User: The target is a bacterial transcriptional regulatory protein.

Target sequence: MEPMNRKIAARCLAELGNLTRLDIYRLLVRAGPPGLSITDIQTRLDVPASTLAFHLRGLVTAGLVAQEKNGRTVICRARYDRMDGVIAFLREHCCEGFASDAPAAATRRAS

Starting antibody Fv, numbered sequentially along each chain: VH: QITLKESGPTLVKPTQTLTLTCTVSGFPDESAFDHWIRQPPGKALEWLGVIINGGATDYNAAFMSRLTITKDNSKNQVVLTMNNMDPVDTATYYCARDSGGSHALAYWGQGTLVTVSS VL: DIQMTQSPSSLSASVGDRVTITCKASQDIALFLAWYQQKPGKAPKLLIYDADTRATGVPDRFSGSGYGTDFTFTISSLQPEDIATYFCQQYDDLPFTFGQGTKLEIK

Predicted structure:
Amino acid sequence: MEPMNRKIAARCLAELGNLTRLDIYRLLVRAGPPGLSITDIQTRLDVPASTLAFHLRGLVTAGLVAQEKNGRTVICRARYDRMDGVIAFLREHCCEGFASDAPAAATRRAS
Amino acid sequence: QITLKESGPTLVKPTQTLTLTCTVSGFPDESAFDHWIRQPPGKALEWLGVIINGGATDYNAAFMSRLTITKDNSKNQVVLTMNNMDPVDTATYYCARDSGGSHALAYWGQGTLVTVSS
Amino acid sequence: DIQMTQSPSSLSASVGDRVTITCKASQDIALFLAWYQQKPGKAPKLLIYDADTRATGVPDRFSGSGYGTDFTFTISSLQPEDIATYFCQQYDDLPFTFGQGTKLEIK
């Protein structure tokens, strides 16, 4: 998984901006570490299997969901480390302010 | 190296059933999705449907009453069946596959023109 | 279904010109947009995906930008081999939907 940057953060947020993908992700967060099988997700969300597969692959590609094959079953889990990375990226430099803004702001007003 | 090729009839009479076969060459990709798309002469592309390795399908609502997509993984073939053909269904038919990570259509067959006329 | 509206429908330009084509989605599709090139009698070729990412082997003169509903495709310096129809496609949801295309010709 690549280090967090603005492009990866934007991709993660874009994936979760779709209602179906958001519902999948939130369901997996609720399930916690045991995760859910693809059949469990399909049943709980009442969506066609191909629709679920389409949206799940978006989430997996973004690194928001991990899949583990266990025999004939695929278990899906939310990747909290990826989401934590997105949140940390958004909060980076929180509350530092812009020490140089006072001189720059005065200059912009004089223009 | 993945290649796709459509095969089947190029002329179909109204009311007949069209069957097209897409043969996929190269390494299997269990995560890839296979699509059928058509392009009427001089018009925009129209997505017909998709099939995944497990055989699950999704169809464009405009065509779903007459459309069936099946997949034979042992033959690496994806088959489109479209019932009750009409002259307005005259188009070039393509199969396409995504790259396995993105849903963008990275691989396209050459296409086959299907003409529907008496 | 998500409607994709593309403009212009046709365009004439000289070699070396900067060419710009736009695509508008009927709803927010974030970055889930691709651009294709289609030459007469040939299958489409993927040029740009995720709004701004060039596919492997695509020359640097091709670029894309946009987010949400408004997207732009640019050829920075038109070459003779770029004669084709160009179209956008959304993949935020099924069904996939396509712009009607822009036919590009060389003056």

Expert: All structures and binding outcomes here are predicted by a computational model, not measured.

User: What does heavy Ile52→Met + light Thr53→Asp do in the first round?

Expert: It ranks better and becomes the working design. Heavy Ile52 only grazes target Ala53, whereas the longer, flexible Met rests against target Ser50, Ala53 and Phe54. Light Asp53 turns a faint contact with target Lys7 into a salt bridge. Either mutation could account for the gain.

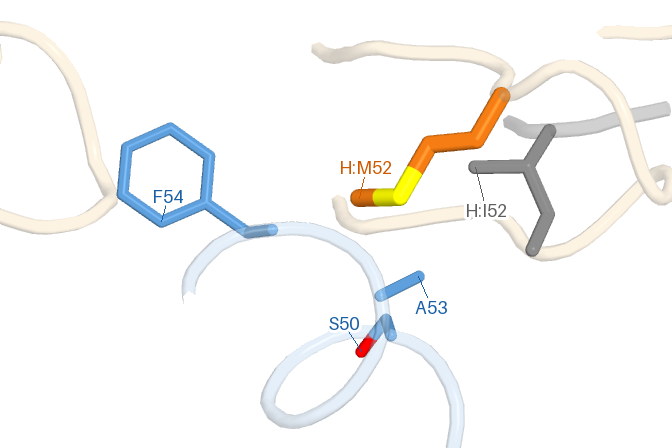
Heavy Ile52→Met is shown with the old side chain gray, the new one orange, and target Ser50, Ala53 and Phe54 blue. These views use one predicted model apiece and draw its polar contacts as dashes; the text goes by what most predictions agree on, which may be fewer bonds.

User: What about heavy Ser31→Arg + light Asp93→Phe?

Expert: This is predicted to weaken binding greatly, so neither is kept. Heavy position 31 makes the same backbone hydrogen bond to target Arg57 either way. Light Phe93 gives up Asp's hydrogen bond to target His55 and merely brushes Asn18 and Phe54, while light Asp92 loses its backbone bond to target Arg21. Those polar losses are the likelier cause.

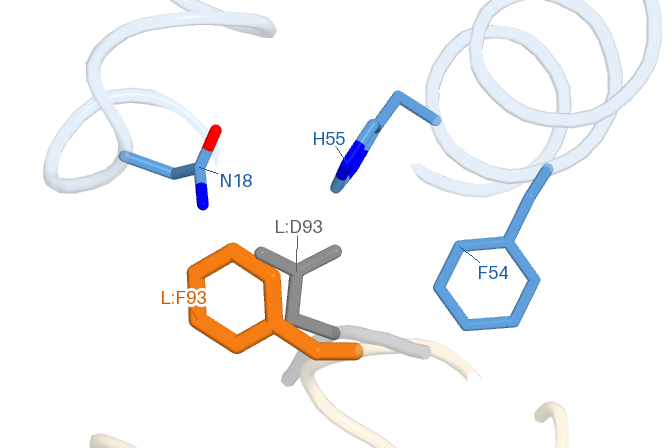
Light Asp93→Phe appears beside target Asn18, Phe54 and His55.

User: And heavy Met52→Leu + heavy Asp58→Ile?

Expert: The modelled interface deteriorates sharply, and the working design stands. Branched Leu keeps target Ser50 but loses Met's reach to Ala53 and Phe54. Heavy Ile58 lies against target Ser50, as Asp does. Heavy Thr57 gains a backbone bond to that serine, but heavy His103 and light Asp93 lose their hydrogen bonds, suggesting a wider disturbance.

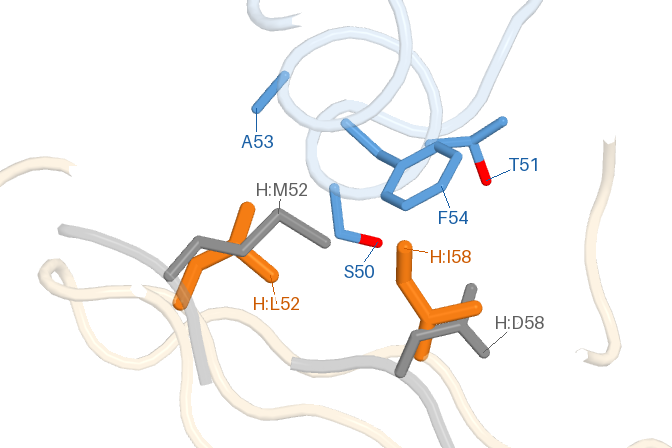
Heavy Met52→Leu + heavy Asp58→Ile is drawn with target Ser50, Thr51, Ala53 and Phe54.

User: How does heavy Phe33→Tyr + light Asp53→Gln fare?

Expert: It ranks far worse and is dropped. Either ring at heavy 33 sits against target Arg57. Neutral light Gln53 offers target Lys7 a hydrogen bond in place of a salt bridge, and light Asp52 loses its bridge too. Lost charge pairing may be responsible, although heavy His103 also loses its bond to the target backbone.

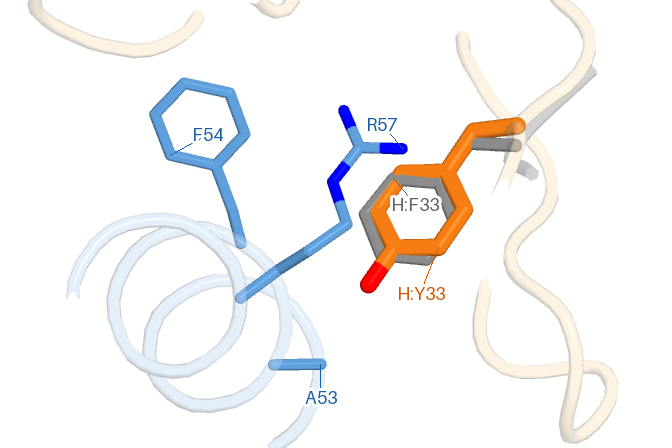
Heavy Phe33→Tyr is shown near target Ala53, Phe54 and Arg57.

User: What happens with heavy Met52→Thr + light Ala30→Met?

Expert: The pair is predicted to be harmful and is set aside. Light Met30 extends Ala's contact with target Ala14 to Gly17 and Asn18, but short heavy Thr52 only skims target Ala53. Losing the broad packing of heavy Met52 probably outweighs anything gained.

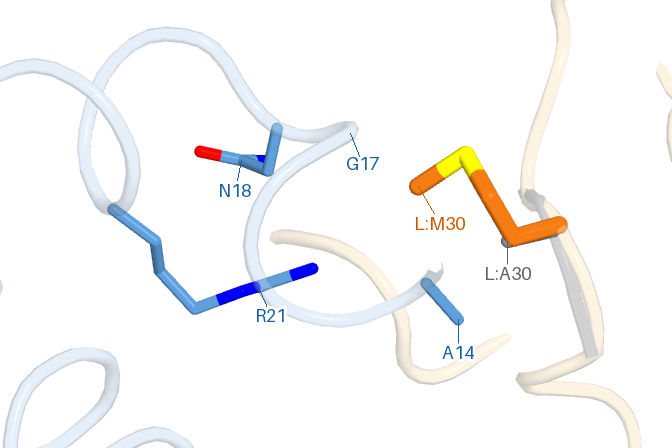
Light Ala30→Met appears with target Ala14, Gly17, Asn18 and Arg21.

User: What about heavy Gly54→Lys + heavy Ala56→Ile + heavy Ser102→Thr?

Expert: Together they are predicted to strengthen binding, and all three join the working design. Heavy Ile56 covers target Ala49 and Ser50, which the smaller Ala hardly reaches. Heavy Thr102 turns a marginal contact with target Arg57 into a backbone hydrogen bond. Heavy position 54 has no stable contact before or after. This round cannot divide the credit.

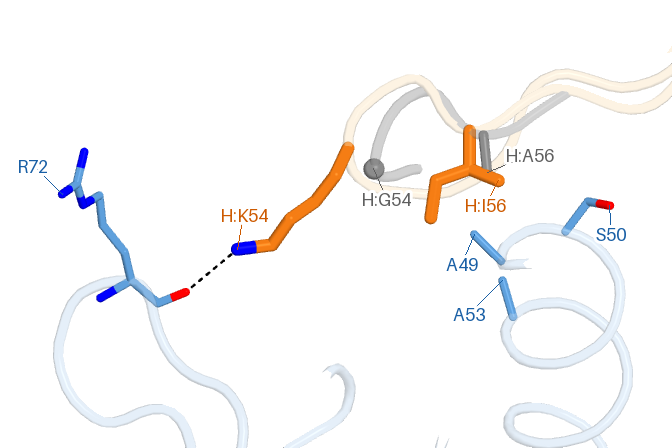
Heavy Ala56→Ile + heavy Gly54→Lys is drawn with target Ala49, Ser50, Ala53 and Arg72.

User: And heavy Lys54→Gly + heavy Ile56→Ala?

Expert: This reversal ranks worse, so Lys and Ile stay. Heavy Ala56 holds target Ser50 but loses Ala49, while heavy 54 still has no lasting partner. Since heavy Thr102 is unchanged, the pair matters in its own right, most plausibly through Ile's packing.

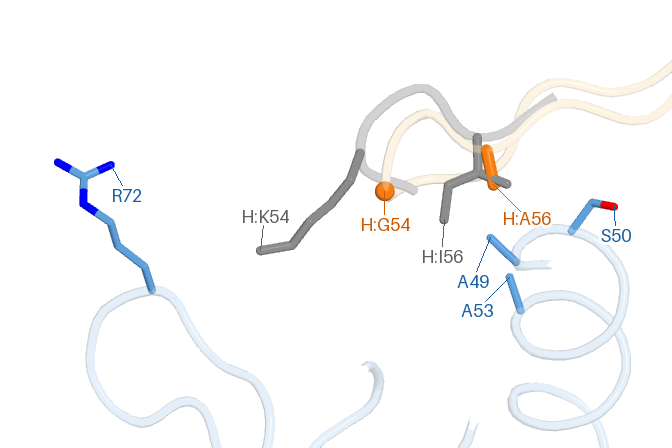
Heavy Ile56→Ala + heavy Lys54→Gly is shown by target Ala49, Ser50, Ala53 and Arg72.

User: What does heavy Gly101→Leu + light Ala30→Gly do?

Expert: The modelled interface improves, and both are carried forward. The backbone of heavy 101, already bonded to target Thr61, now also bonds to Arg11. Light Gly30 loses most of its contact with target Ala14, while light Leu31 gains packing against target Ala10. The benefit may come from how the loops settle more than from the new side chain's own contacts.

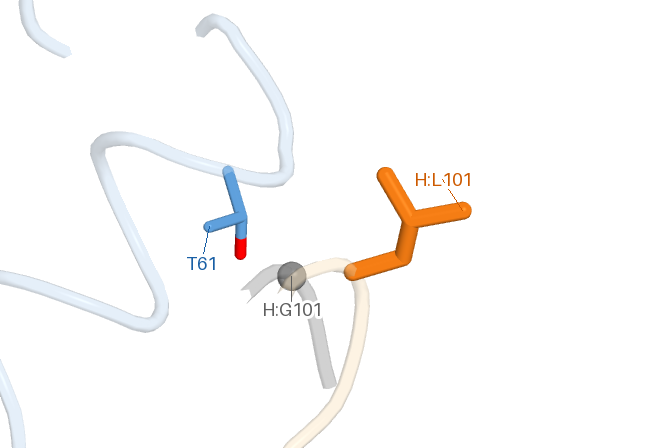
Heavy Gly101→Leu appears next to target Thr61.

User: How about heavy Lys54→Glu + light Gly30→Leu?

Expert: It ranks about the same, leaving the working design unchanged. Heavy Glu54 loses Lys's glancing contacts with target Arg72 and Val74. Light Leu30 spreads over target Ala14, Gly17 and Asn18, far beyond Gly's reach, yet the added contact brings no net gain.

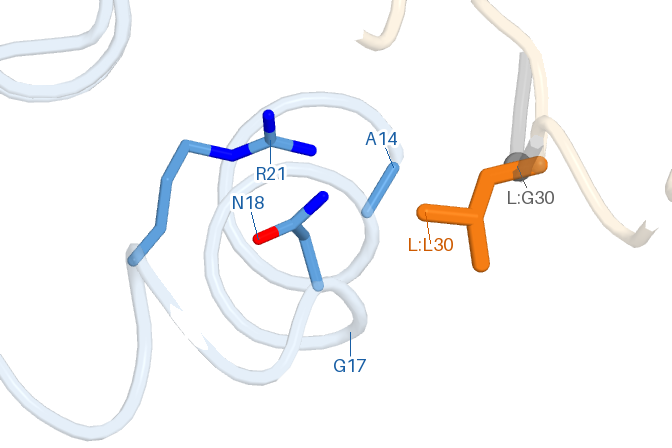
Light Gly30→Leu is drawn with target Ala14, Gly17, Asn18 and Arg21.

User: What comes of heavy Asn53→Val + light Asp92→Trp + light Asp93→Leu?

Expert: The combination is predicted to impair binding severely and is discarded. Light Trp92 leans on target Gly17 and Asn18 but forfeits Asp's hydrogen bonds to Asn18 and Arg21 and its salt bridge to Arg21. Light Leu93 loses the bond to target His55, and heavy Val53 a faint touch on target Ala53. Hydrophobic bulk seems a poor substitute for these polar pairings.

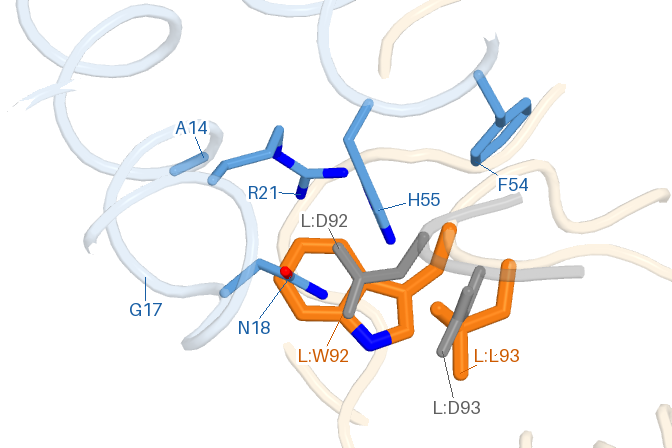
Light Asp92→Trp + light Asp93→Leu is shown with target residues including Asn18, Arg21 and His55.

User: And light Asp92→Phe + light Phe96→Leu?

Expert: That ranks worse and is not adopted. Light Phe92 lies against target Gly17 and Asn18 and keeps the backbone bond to Arg21, but loses the salt bridge and the Asn18 hydrogen bond. Light Leu96 still meets target Phe54. Either the missing charge or the missing ring could matter.

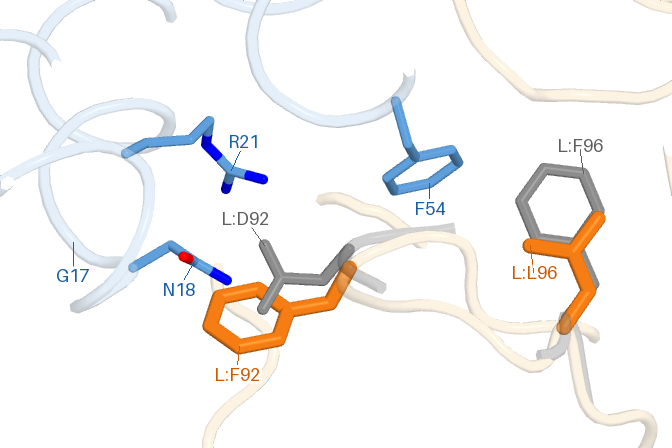
Light Asp92→Phe + light Phe96→Leu appears with target Gly17, Asn18, Arg21 and Phe54.

User: What about heavy Asp58→Gln + light Asp53→Trp + light Asp93→Leu?

Expert: It is predicted to be very harmful, so the working design stays. No reliable pose emerges, leaving the new contacts unknown. The replaced aspartates respectively pack against target Ser50, pair with Lys7 and bond to His55, so removing them together plausibly costs too much anchoring.

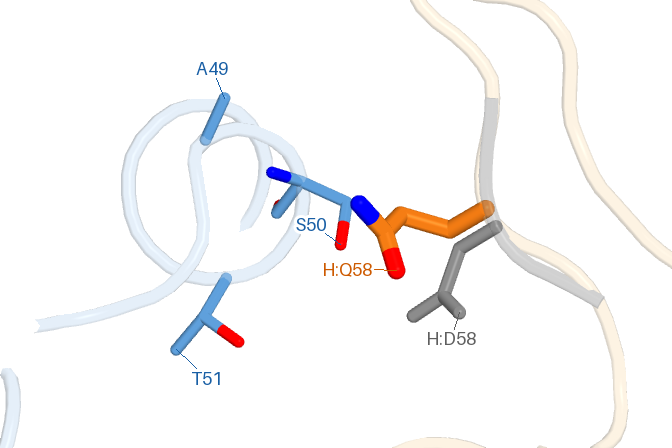
Heavy Asp58→Gln is laid onto the working design's pose near target Ala49, Ser50 and Thr51.

User: How does heavy Ile56→Ala + heavy His103→Leu do?

Expert: The modelled interface deteriorates greatly, and neither is retained. Heavy Ala56 trades Ile's packing across target Ala49, Ser50 and Ala53 for a graze of Ser50. Heavy Leu103 still contacts target Phe54 and Arg57, but its side chain cannot make His's hydrogen bond to the Phe54 backbone. Both losses may contribute.

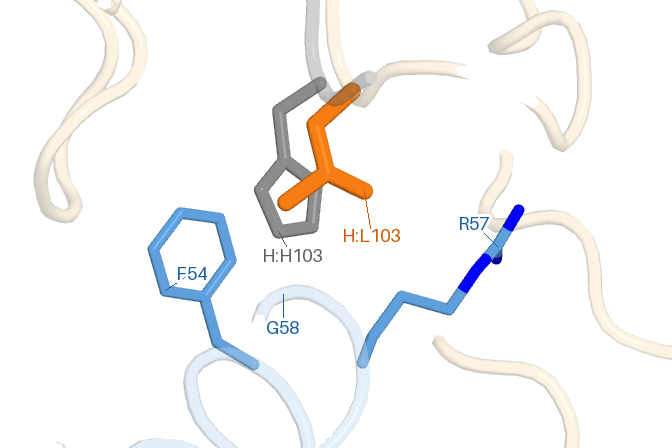
Heavy His103→Leu is drawn beside target Phe54, Arg57 and Gly58.

User: And heavy Lys54→Gly + heavy Leu101→Asp?

Expert: This is predicted to be harmless but no better, so the working design holds. Heavy Gly54 sheds only fleeting contacts with target Arg72 and Val74. Heavy Asp101 keeps Leu's bonds to target Arg11 and Thr61. These use the binder's backbone, which may explain why such different side chains serve.

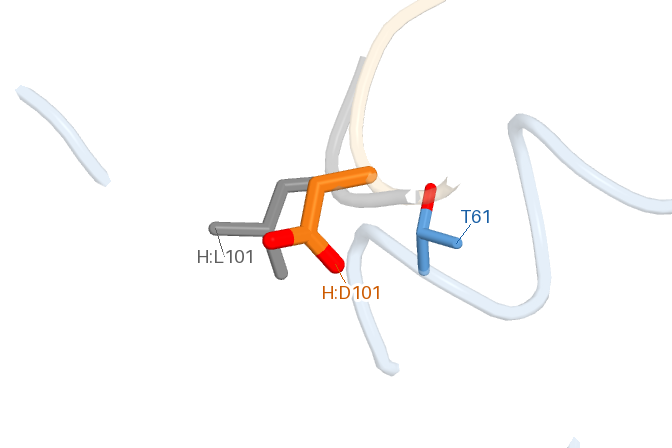
Heavy Leu101→Asp is shown near target Thr61.

User: What does heavy His103→Trp + light Asp92→Glu do?

Expert: It is predicted to weaken binding and is left out. Heavy Trp103 preserves packing against target Phe54 and Arg57 but loses the bond to the Phe54 backbone. Light Glu92 keeps the hydrogen bond to target Asn18 and salt bridge to Arg21, but not the backbone bond to Arg21. Light Asp93 also loses its bond to target His55. Similar chemistry may not suffice when size changes.

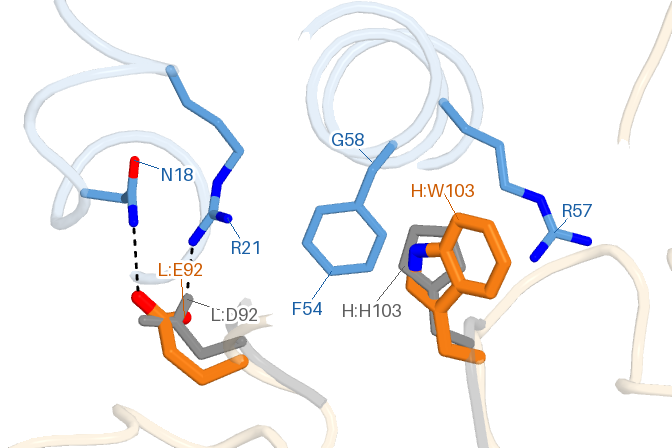
Light Asp92→Glu + heavy His103→Trp appears with target Asn18, Arg21, Phe54, Arg57 and Gly58.

User: Which design is best overall?

Expert: The working design from round eight, which ranks far better than the start. It carries heavy Ile52→Met + Gly54→Lys + Ala56→Ile + Gly101→Leu + Ser102→Thr, and light Ala30→Gly + Thr53→Asp.

Its sequence: VH: QITLKESGPTLVKPTQTLTLTCTVSGFPDESAFDHWIRQPPGKALEWLGVIMNKGITDYNAAFMSRLTITKDNSKNQVVLTMNNMDPVDTATYYCARDSGLTHALAYWGQGTLVTVSS VL: DIQMTQSPSSLSASVGDRVTITCKASQDIGLFLAWYQQKPGKAPKLLIYDADDRATGVPDRFSGSGYGTDFTFTISSLQPEDIATYFCQQYDDLPFTFGQGTKLEIK

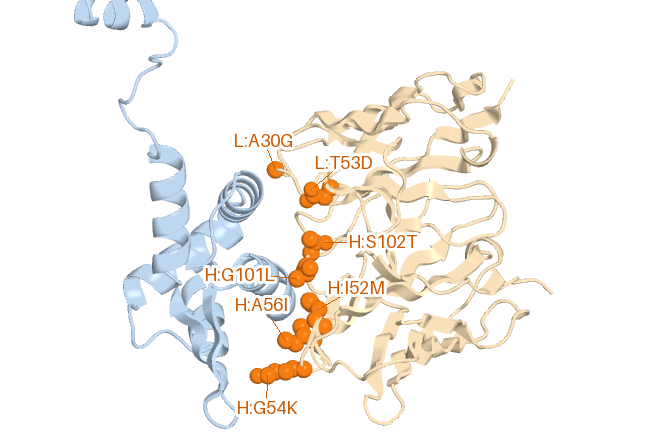
The whole complex shows the target in pale blue and the binder in pale orange, with side chains that differ from the start as orange spheres.

User: What does this target want from a binder?

Expert: Because the mutations come in groups, individual roles are inferences. Along the target helix spanning Ala49 to Phe54, the predictions favor flexible Met at heavy 52 and bulky, hydrophobic Ile at heavy 56. They favor His at heavy 103, which both packs and hydrogen-bonds at target Phe54. Heavy Phe33, light Leu94 and light Phe96 surround that same residue, and heavy Asp98 pairs with target Arg57.

On the light chain they favor aspartates: 52 and 53 for target Lys7, 92 for target Asn18 and Arg21, and 93 for target His55. Light Leu31 and Phe32 add packing around target Arg11 and Ala14. Heavy 54, heavy 101 and light 30 appear more tolerant.

The predictions argue against replacing light Asp53, Asp92 or Asp93 with uncharged residues, putting branched residues at heavy 52, shrinking heavy 56, or trading the hydrogen bond of heavy His103 for packing alone.